Side-chain replacements in an antibody Fv against Protein RibT

The target was Protein RibT: MLIRYKKSFEKIAMGLLSFMPNEKDLKQLQQTIKDYETDTDRQLFLWKEDEDIVGAIGVEKKDSEVEIRHISVNPSHRHQGIGKQMMDALKHLFKTQVLVPNELTQSFFERCQGQQDQDISYNN

The starting Fv, numbered sequentially along each chain (H: for heavy, L: for light, no prefix for target residues), was: VH: EVQLVESGGGLVQPGGSLRLSCAASGFTFSKYAMNWVRQAPGKGLEWVGQIMSKAKGFTTHYAESVKGRFTISRDDSKNSLYLQMNSLKTEDTAVYYCARIGHFFADLDYWGQGTTVTVSS VL: DIVMTQTPLSLSVTPGQPASISCKSSQSVTLMEEFTFLNWVLQKPGQSPQRLIYEASKRASGVPDRFSGSGSGTDFTLKISRVEAEDVGVYYCMQTYDLITFGQGTKLEIK

Here is the predicted structure of the unmutated complex.
């Protein structure tokens, strides 16, 4: 189930975001979280399975396009279709807008458009 | 600055036709879903219909009260939204507003000034 | 097909006093129990409608903090903590969950 990021989830959100290629140190992660907390055009969502938060997806409004800036699934829950489930929920939430990837999320976005059950992981 | 300007309102007899226009500026019109909303004299707001962006296939939806009589279209090269109204009835008398869909949860974030349509003998 | 019902349809309020408007939807306008497609619109006398509250509780730019929205699912409330003369107008709730429908409107007047 898709939920909004809240300050109480900061530690686990930083852990999920640390799997992204551009999120390499603590200072950068702290700034990324702060941007999601303070910029009204940026929103961070989390994916909850039962009592566990196992995924993150972050977006930015650019005009009427919604850019997917971050997407990550906990390695312990990969190959369960969570990446596609997060994308489908996001499409439902933003049904009147156009979702677009950025350079870092392009590969994940393209795999989800094939309607295949895929998980995405990132390595440095 | 976002601006929406309606035009084409006027007096028309029952059974007649009228075409409204909405000129948009200050934003990338082609990327936004657009709506028509009307307000009869002394009455509340009533949604008329919407047209989606090109990326959403220009899909249209209409309120039941106007379905089959009204047609929404757009010309992205002219930043313009249109409402073709046919088989007009006296209950179609209203101020007609165009309004833009907002970017997160589909609110109506900007509204025009409105154009008045009077359907009378 | 979602019906929005506002109460009351009219309010007369002494300046500085609070005001409260209820809006009920015929079915839930909250997606995934988290995301609410409920908005409040204000039409001041002689003006076009303008956005007041979006996502049930978020104030639009330039809206004073004396305005607050709350609720989820089917039950929503708009509150004005201290009514001022410029708050006169008609307040509409509006759902955007399945197409768009408005409540009947609530006319706010100063007595």
């Amino acid at each position: 189930m898709l939920i909004r990021y809240k300050k109480s989830f900061e530690k686990i959100a930083m852990g999920l975001l640390s799997f992204m290629p551009n999120e390499k140190d603590l200072k950068q992660l702290q700034q990324t979280i702060k941007d999601y907390e303070t910029d009204t055009d940026r929103q961070l969502f989390l994916w909850k399975e039962d009592e566990d938060i196992v995924g993150a997806i972050g977006v930015e409004k650019k005009d009427s396009e919604v850019e997917i800036r971050h997407i990550s699934v906990n390695p312990s829950h990969r190959h369960q279709g969570i990446g596609k489930q997060m994308m489908d929920a996001l499409k439902h939430l933003f049904k009147t807008q156009v979702l677009v990837p950025n350079e870092l999320t392009q590969s994940f976005f393209e795999r989800c458009q094939g309607q295949q059950d895929q998980d995405i992981s990132y390595n440095n | 600055e976002v601006q929406l300007v309606e035009s084409g309102g006027g007096l028309v007899q029952p059974g007649g036709s009228l075409r409204l226009s909405c000129a948009a500026s200050g934003f990338t019109f082609s990327k936004y879903a657009m709506n028509w909303v009307r307000q009869a004299p002394g009455k509340g707001l009533e949604w008329v219909g919407q047209i989606m962006s090109k990326a959403k296939g220009f899909t249209t939806h209409y309120a039941e009260s106007v379905k089959g009589r009204f047609t929404i279209s757009r010309d992205d090269s002219k930043n313009s939204l249109y409402l073709q109204m046919n088989s007009l009835k006296t209950e179609d008398t209203a101020v007609y507003y165009c309004a833009r869909i907002g970017h997160f949860f589909a609110d109506l974030d900007y509204w025009g000034q409105g154009t008045t349509v009077t359907v009378s003998s | 097909d979602i019906v929005m019902t506002q109460t009351p349809l009219s309010l007369s309020v002494t300046p500085g006093q609070p005001a409260s408007i209820s809006c009920k939807s015929s079915q839930s306008v909250t997606l995934m129990e988290e995301f609410t497609f409920l908005n409040w619109v204000l039409q001041k006398p002689g003006q076009s409608p303008q956005r007041l509250i979006y996502e049930a509780s978020k104030r639009a730019s330039g809206v004073p903090d004396r305005f607050s929205g709350s609720g989820s699912g089917t039950d929503f409330t708009l509150k004005i903590s201290r009514v001022e003369a410029e708050d006169v107008g008609v307040y509409y709730c509006m759902q955007t969950y399945d197409l768009i429908t408005f409540g009947q409107g609530t006319k706010l007047e100063i007595k």

All structures here were computer models, and the binding outcomes were predicted from them rather than measured.

The first variant, H:F104V/L:F35V, was strongly disfavored by the calculation relative to the starting design. H:F104 had rested against Q43, K61 and F94, while L:F35 had covered L2, I3, R4, F45 and L93. Valine is hydrophobic but has much less reach than phenylalanine, so lost packing was a plausible cause. The variant could not be placed reliably on the target, however, and neither replacement could be blamed alone. The starting design remained the incumbent.

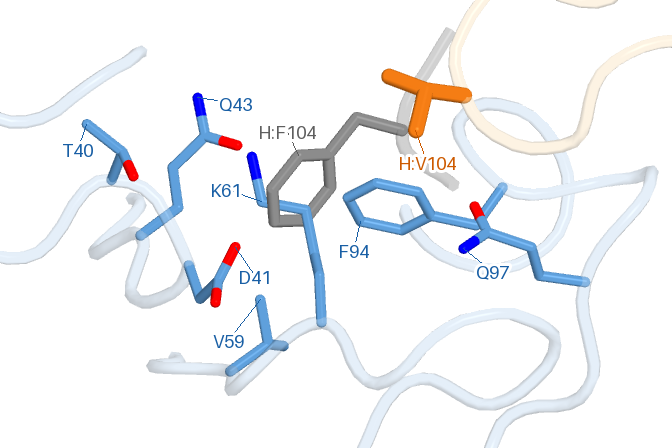
H:F104V near target Q43, K61 and F94, with the old side chain in gray, the new one in orange and target residues in blue. Each close-up shows one of several predicted models, with close polar atoms joined by dashes; the discussion ignores those that don't recur across predictions.

H:Y32M/L:L31Y outperformed the starting design in silico and became the incumbent. H:M32 lay against S64, as the tyrosine had. L:Y31 kept the leucine's contacts with H92 and L93 and also reached A89, suggesting that the larger ring covered this target helix more fully. Elsewhere, H:K31 exchanged its backbone hydrogen bond to S64 for simple packing.

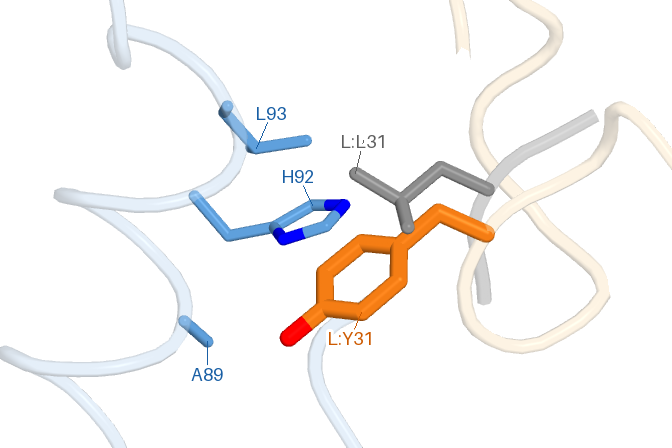
L:L31Y beside target A89, H92 and L93.

H:F105L/L:E34D was expected to enhance affinity, and both replacements were carried forward. In the third heavy-chain loop, H:L105 still touched L93 and added a hydrogen bond between their backbones. Its neighbor H:F104 left K61 and gained F45 and L93, so the smaller leucine may have let the loop settle differently. The shorter L:D34 gave up I3 but kept the salt bridge to R4 and added a hydrogen bond to it through its own backbone, while L:E33 picked up M1.

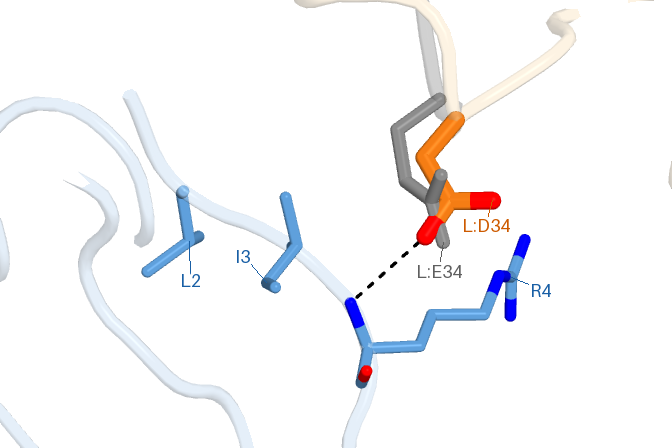
L:E34D with target L2, I3 and R4.

The calculation heavily disfavored H:M52S/H:L105F. H:M52 had leaned on T96, whereas the short serine found no lasting partner. The restored H:F105 touched R4, L93 and F94 but lacked the backbone hydrogen bond to L93, and H:F104 returned from F45 and L93 to K61. Either the lost T96 packing or the reversed loop arrangement could have been costly. The incumbent stayed.

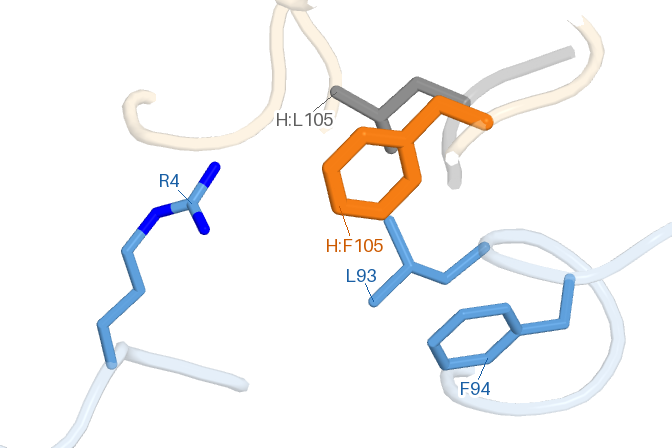
H:L105F among target R4, L93 and F94.

H:K56S/H:L105W underperformed the incumbent in silico by a wide margin. H:K56 had contacted V98, and H:L105 had both packed and hydrogen bonded with L93. No trustworthy model of the new complex emerged, so the idea that tryptophan was too bulky for the leucine's place remained a guess.

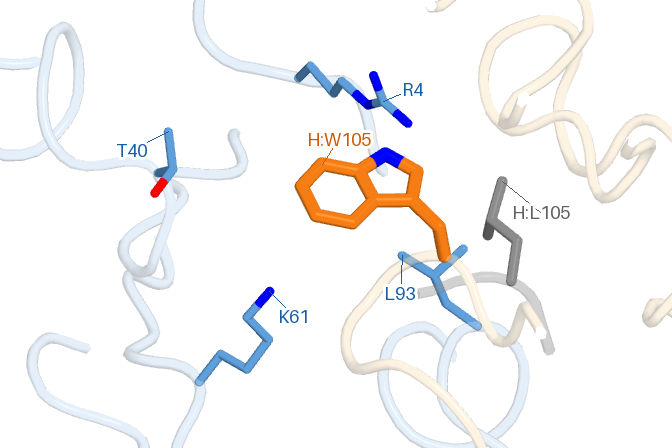
H:L105W with target R4, T40, K61 and L93.

H:K31Y/H:M32H/L:E33I was expected neither to help nor to hurt, and it was not kept. H:Y31 retained the lysine's contact with S64 and added packing and a hydrogen bond with D63. H:H32 lost the methionine's faint contact with D63 and S64, and L:I33 met M1 as the glutamate had. Small gains and losses may have canceled out.

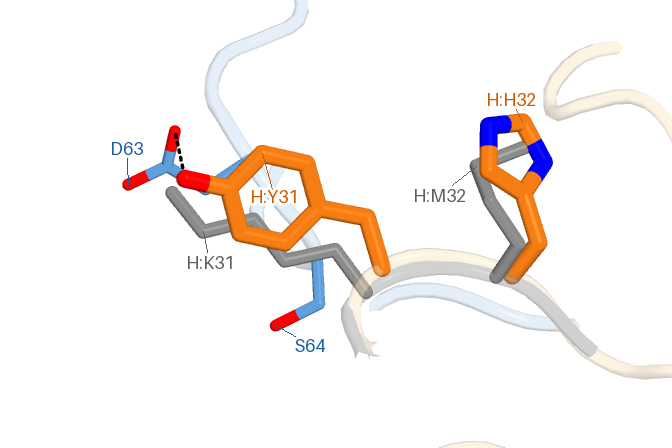
H:K31Y/H:M32H near target D63 and S64, with the old binder superimposed on the new pose.

The calculation favored H:M32W/L:T36N, making it the incumbent. Where methionine had only grazed D63 and S64, H:W32 lay against D63 and hydrogen bonded to its backbone. Tryptophan offers both a broad face and an NH donor, which plausibly suited this polar loop. Neither L:T36 nor L:N36 engaged the target consistently, although an indirect effect could not be excluded. L:D34 lost its hydrogen bond to the R4 backbone.

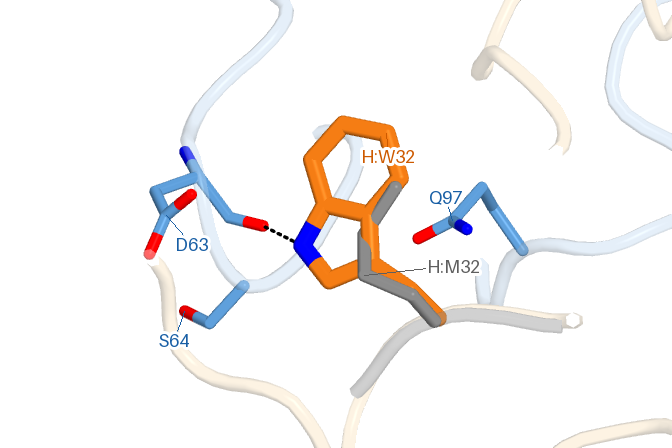
H:M32W beside target D63, S64 and Q97.

H:K56R/H:I101V was expected to reduce affinity and was dropped. The lysine had touched T96, while H:R56 reached V98 and hydrogen bonded to the backbone of K95 and Q97. H:V101 preserved the isoleucine's contact with T96. These contacts did not explain the decline, which came despite added hydrogen bonds.

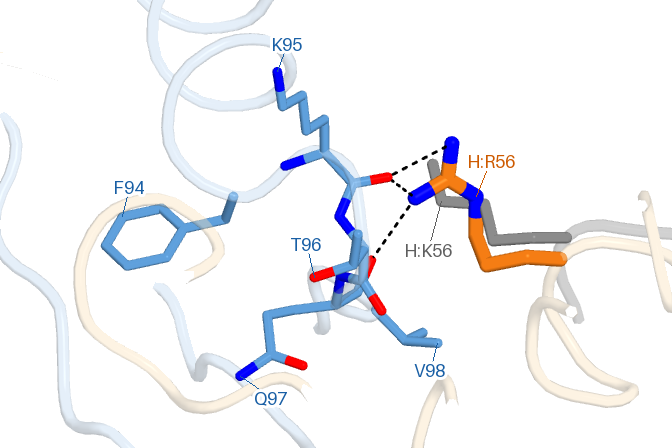
H:K56R along target K95, T96, Q97 and V98.

H:L105F/L:Y31L was expected to hurt substantially, so the incumbent stood. Both replacements restored starting residues. H:F105 stayed on L93 without the backbone hydrogen bond, and L:L31 held H92 and L93 but no longer reached A89. H:F104 again lost F45 and regained K61, and H:H103 lost its hydrogen bond to Q97. The result supported the value of H:L105, L:Y31 or both, without separating them.

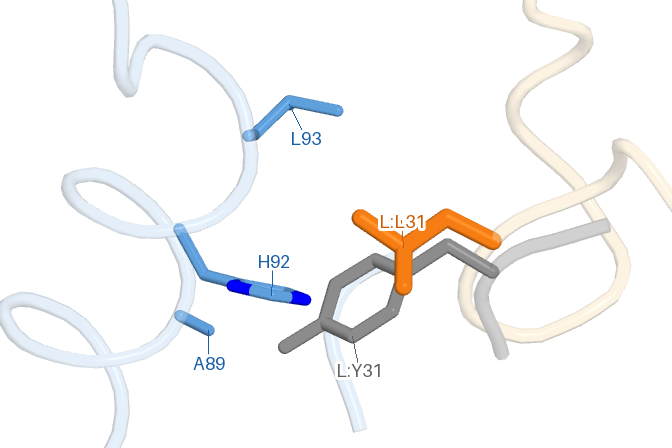
L:Y31L against target A89, H92 and L93.

In silico, H:W32R/H:G102Y/L:Y31S underperformed and was set aside. H:R32 formed a salt bridge with D63. H:Y102 lost the glycine's backbone hydrogen bond to T96 and merely brushed K61 and T96. L:S31 offered a hydrogen bond to H92 in place of the tyrosine's coverage of A89, H92 and L93. The new polar contacts apparently did not repay what was given up.

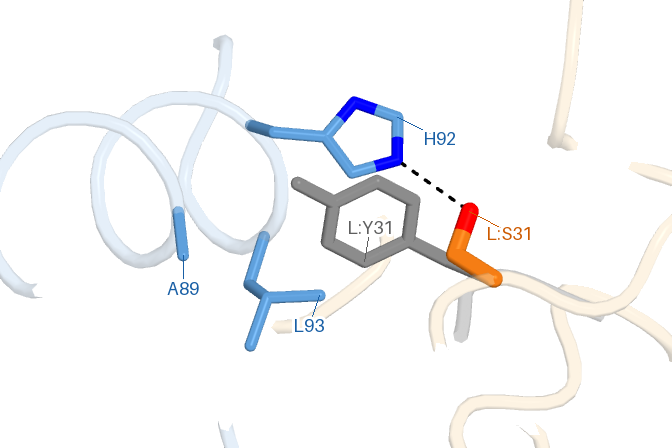
L:Y31S with target A89, H92 and L93.

H:H103T/H:F104N/H:A106D was favored by the calculation and took over as the incumbent. H:A106 had scarcely reached K95, but H:D106 lay against K95 and T96, forming a salt bridge with the former and a hydrogen bond with the latter. H:T103 kept the histidine's packing with K61 and Q97, exchanging hydrogen bonds to K62 and Q97 for one from its backbone to K61. H:N104 also hydrogen bonded to K61, giving up the ring's contacts with Q43, F45, L93 and F94. Small polar and acidic side chains seemed to suit this lysine-bearing surface, and in this combination H:F104 was dispensable.

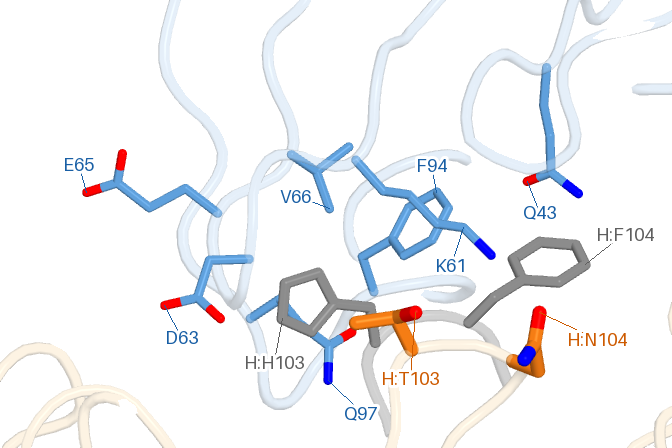
H:H103T/H:F104N near target Q43, K61, F94 and Q97.

The calculation disfavored H:D106Y/L:Y31T, and neither replacement was retained. H:Y106 spread across L93 through T96 and hydrogen bonded to the backbone of H92, L93 and K95, but the neutral ring could not keep the salt bridge. L:T31 had no persistent contact with the helix that tyrosine had covered, and L:M32 slipped from W47 and A89 onto L93. Losing the charge pair, the helix coverage or both probably outweighed the new contacts.

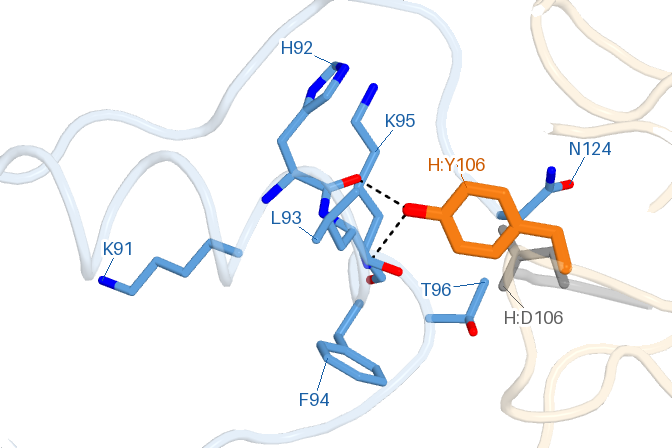
H:D106Y alongside target H92, L93, F94, K95 and T96.

H:T28E/H:D106N/L:Y31R was expected to reduce affinity, leaving the incumbent in place. H:T28 had only skimmed D63, and glutamate put a negative charge next to that acid. H:N106 kept the hydrogen bond to T96 but lost the aspartate's packing and its salt bridge with K95. L:R31 retained only H92 of the tyrosine's partners and brought a positive charge near K95. Each replacement plausibly worsened the charge match.

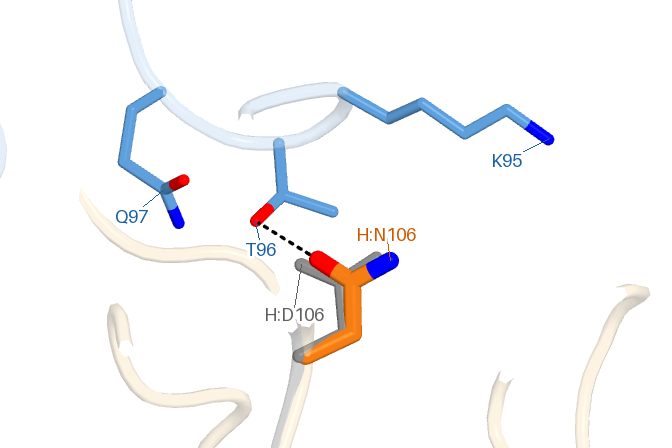
H:D106N beside target K95, T96 and Q97.

H:T103Y/H:L105M underperformed the incumbent in silico. H:Y103 kept contact with K61 and Q97, extended to K62, S64 and V66, and hydrogen bonded to the backbone from K62 to S64, though the threonine's backbone bond to K61 disappeared. H:M105 touched L93, as leucine had. The contacts offered no clear reason for the result.

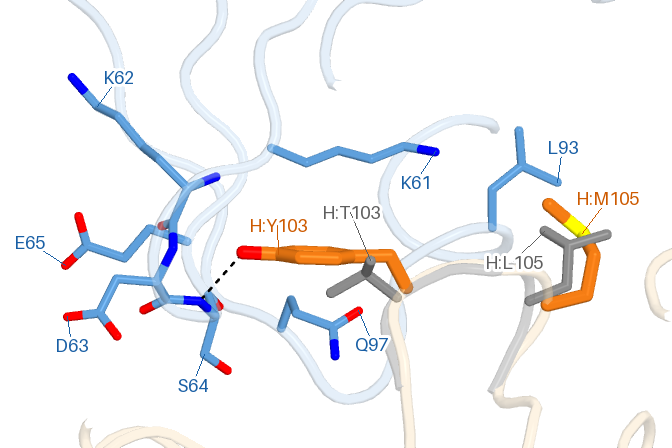
H:T103Y/H:L105M with target K61, K62, D63, S64, L93 and Q97.

The best design overall was therefore the incumbent carrying H:Y32W/H:H103T/H:F104N/H:F105L/H:A106D and L:L31Y/L:E34D/L:T36N. The calculation favored it strongly over the start, and its interface was modeled with confidence. Its sequence was: VH: EVQLVESGGGLVQPGGSLRLSCAASGFTFSKWAMNWVRQAPGKGLEWVGQIMSKAKGFTTHYAESVKGRFTISRDDSKNSLYLQMNSLKTEDTAVYYCARIGTNLDDLDYWGQGTTVTVSS VL: DIVMTQTPLSLSVTPGQPASISCKSSQSVTYMEDFNFLNWVLQKPGQSPQRLIYEASKRASGVPDRFSGSGSGTDFTLKISRVEAEDVGVYYCMQTYDLITFGQGTKLEIK

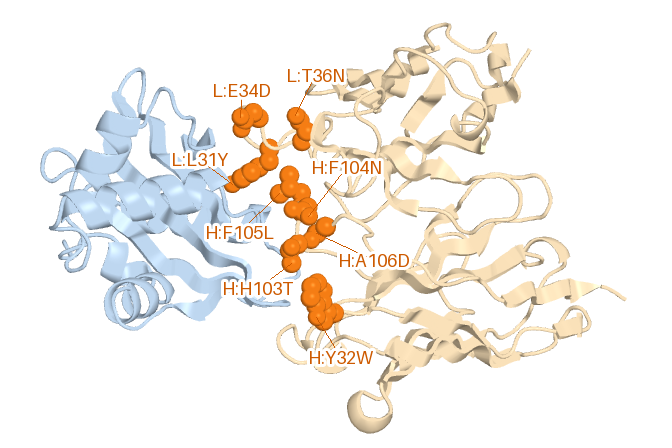
The whole final complex, with the target in pale blue, the binder in pale orange and side chains that differ from the start as orange spheres.

Because replacements always came in groups, the preferences at single positions were inferences. On the more hydrophobic part of the RibT site, the predictions favored an aromatic L:Y31 across A89, H92 and L93, with a moderately sized H:L105 against L93. L:M32 and L:F35 covered the adjoining strands, while the acidic L:D34 and L:E55 paired with R4. Around the polar loops, the favored design placed the broad H:W32 on D63 and S64, the small polar H:T103 and H:N104 at K61, and the acidic H:D106 at K95. H:M52 and H:I101 supplied nonpolar packing on T96, and H:G102 bonded to Q97 through its backbone.

The predictions went against variants that removed the ring from L:Y31, took the charge from H:D106, exchanged H:L105 for an aromatic residue or methionine, or brought new like charges near D63 and K95. Variants that shortened H:M52 or L:F35, or put tyrosine in place of H:G102 or H:T103, were also disfavored. Overall, they rewarded helix coverage and matched charges more consistently than additional contacts.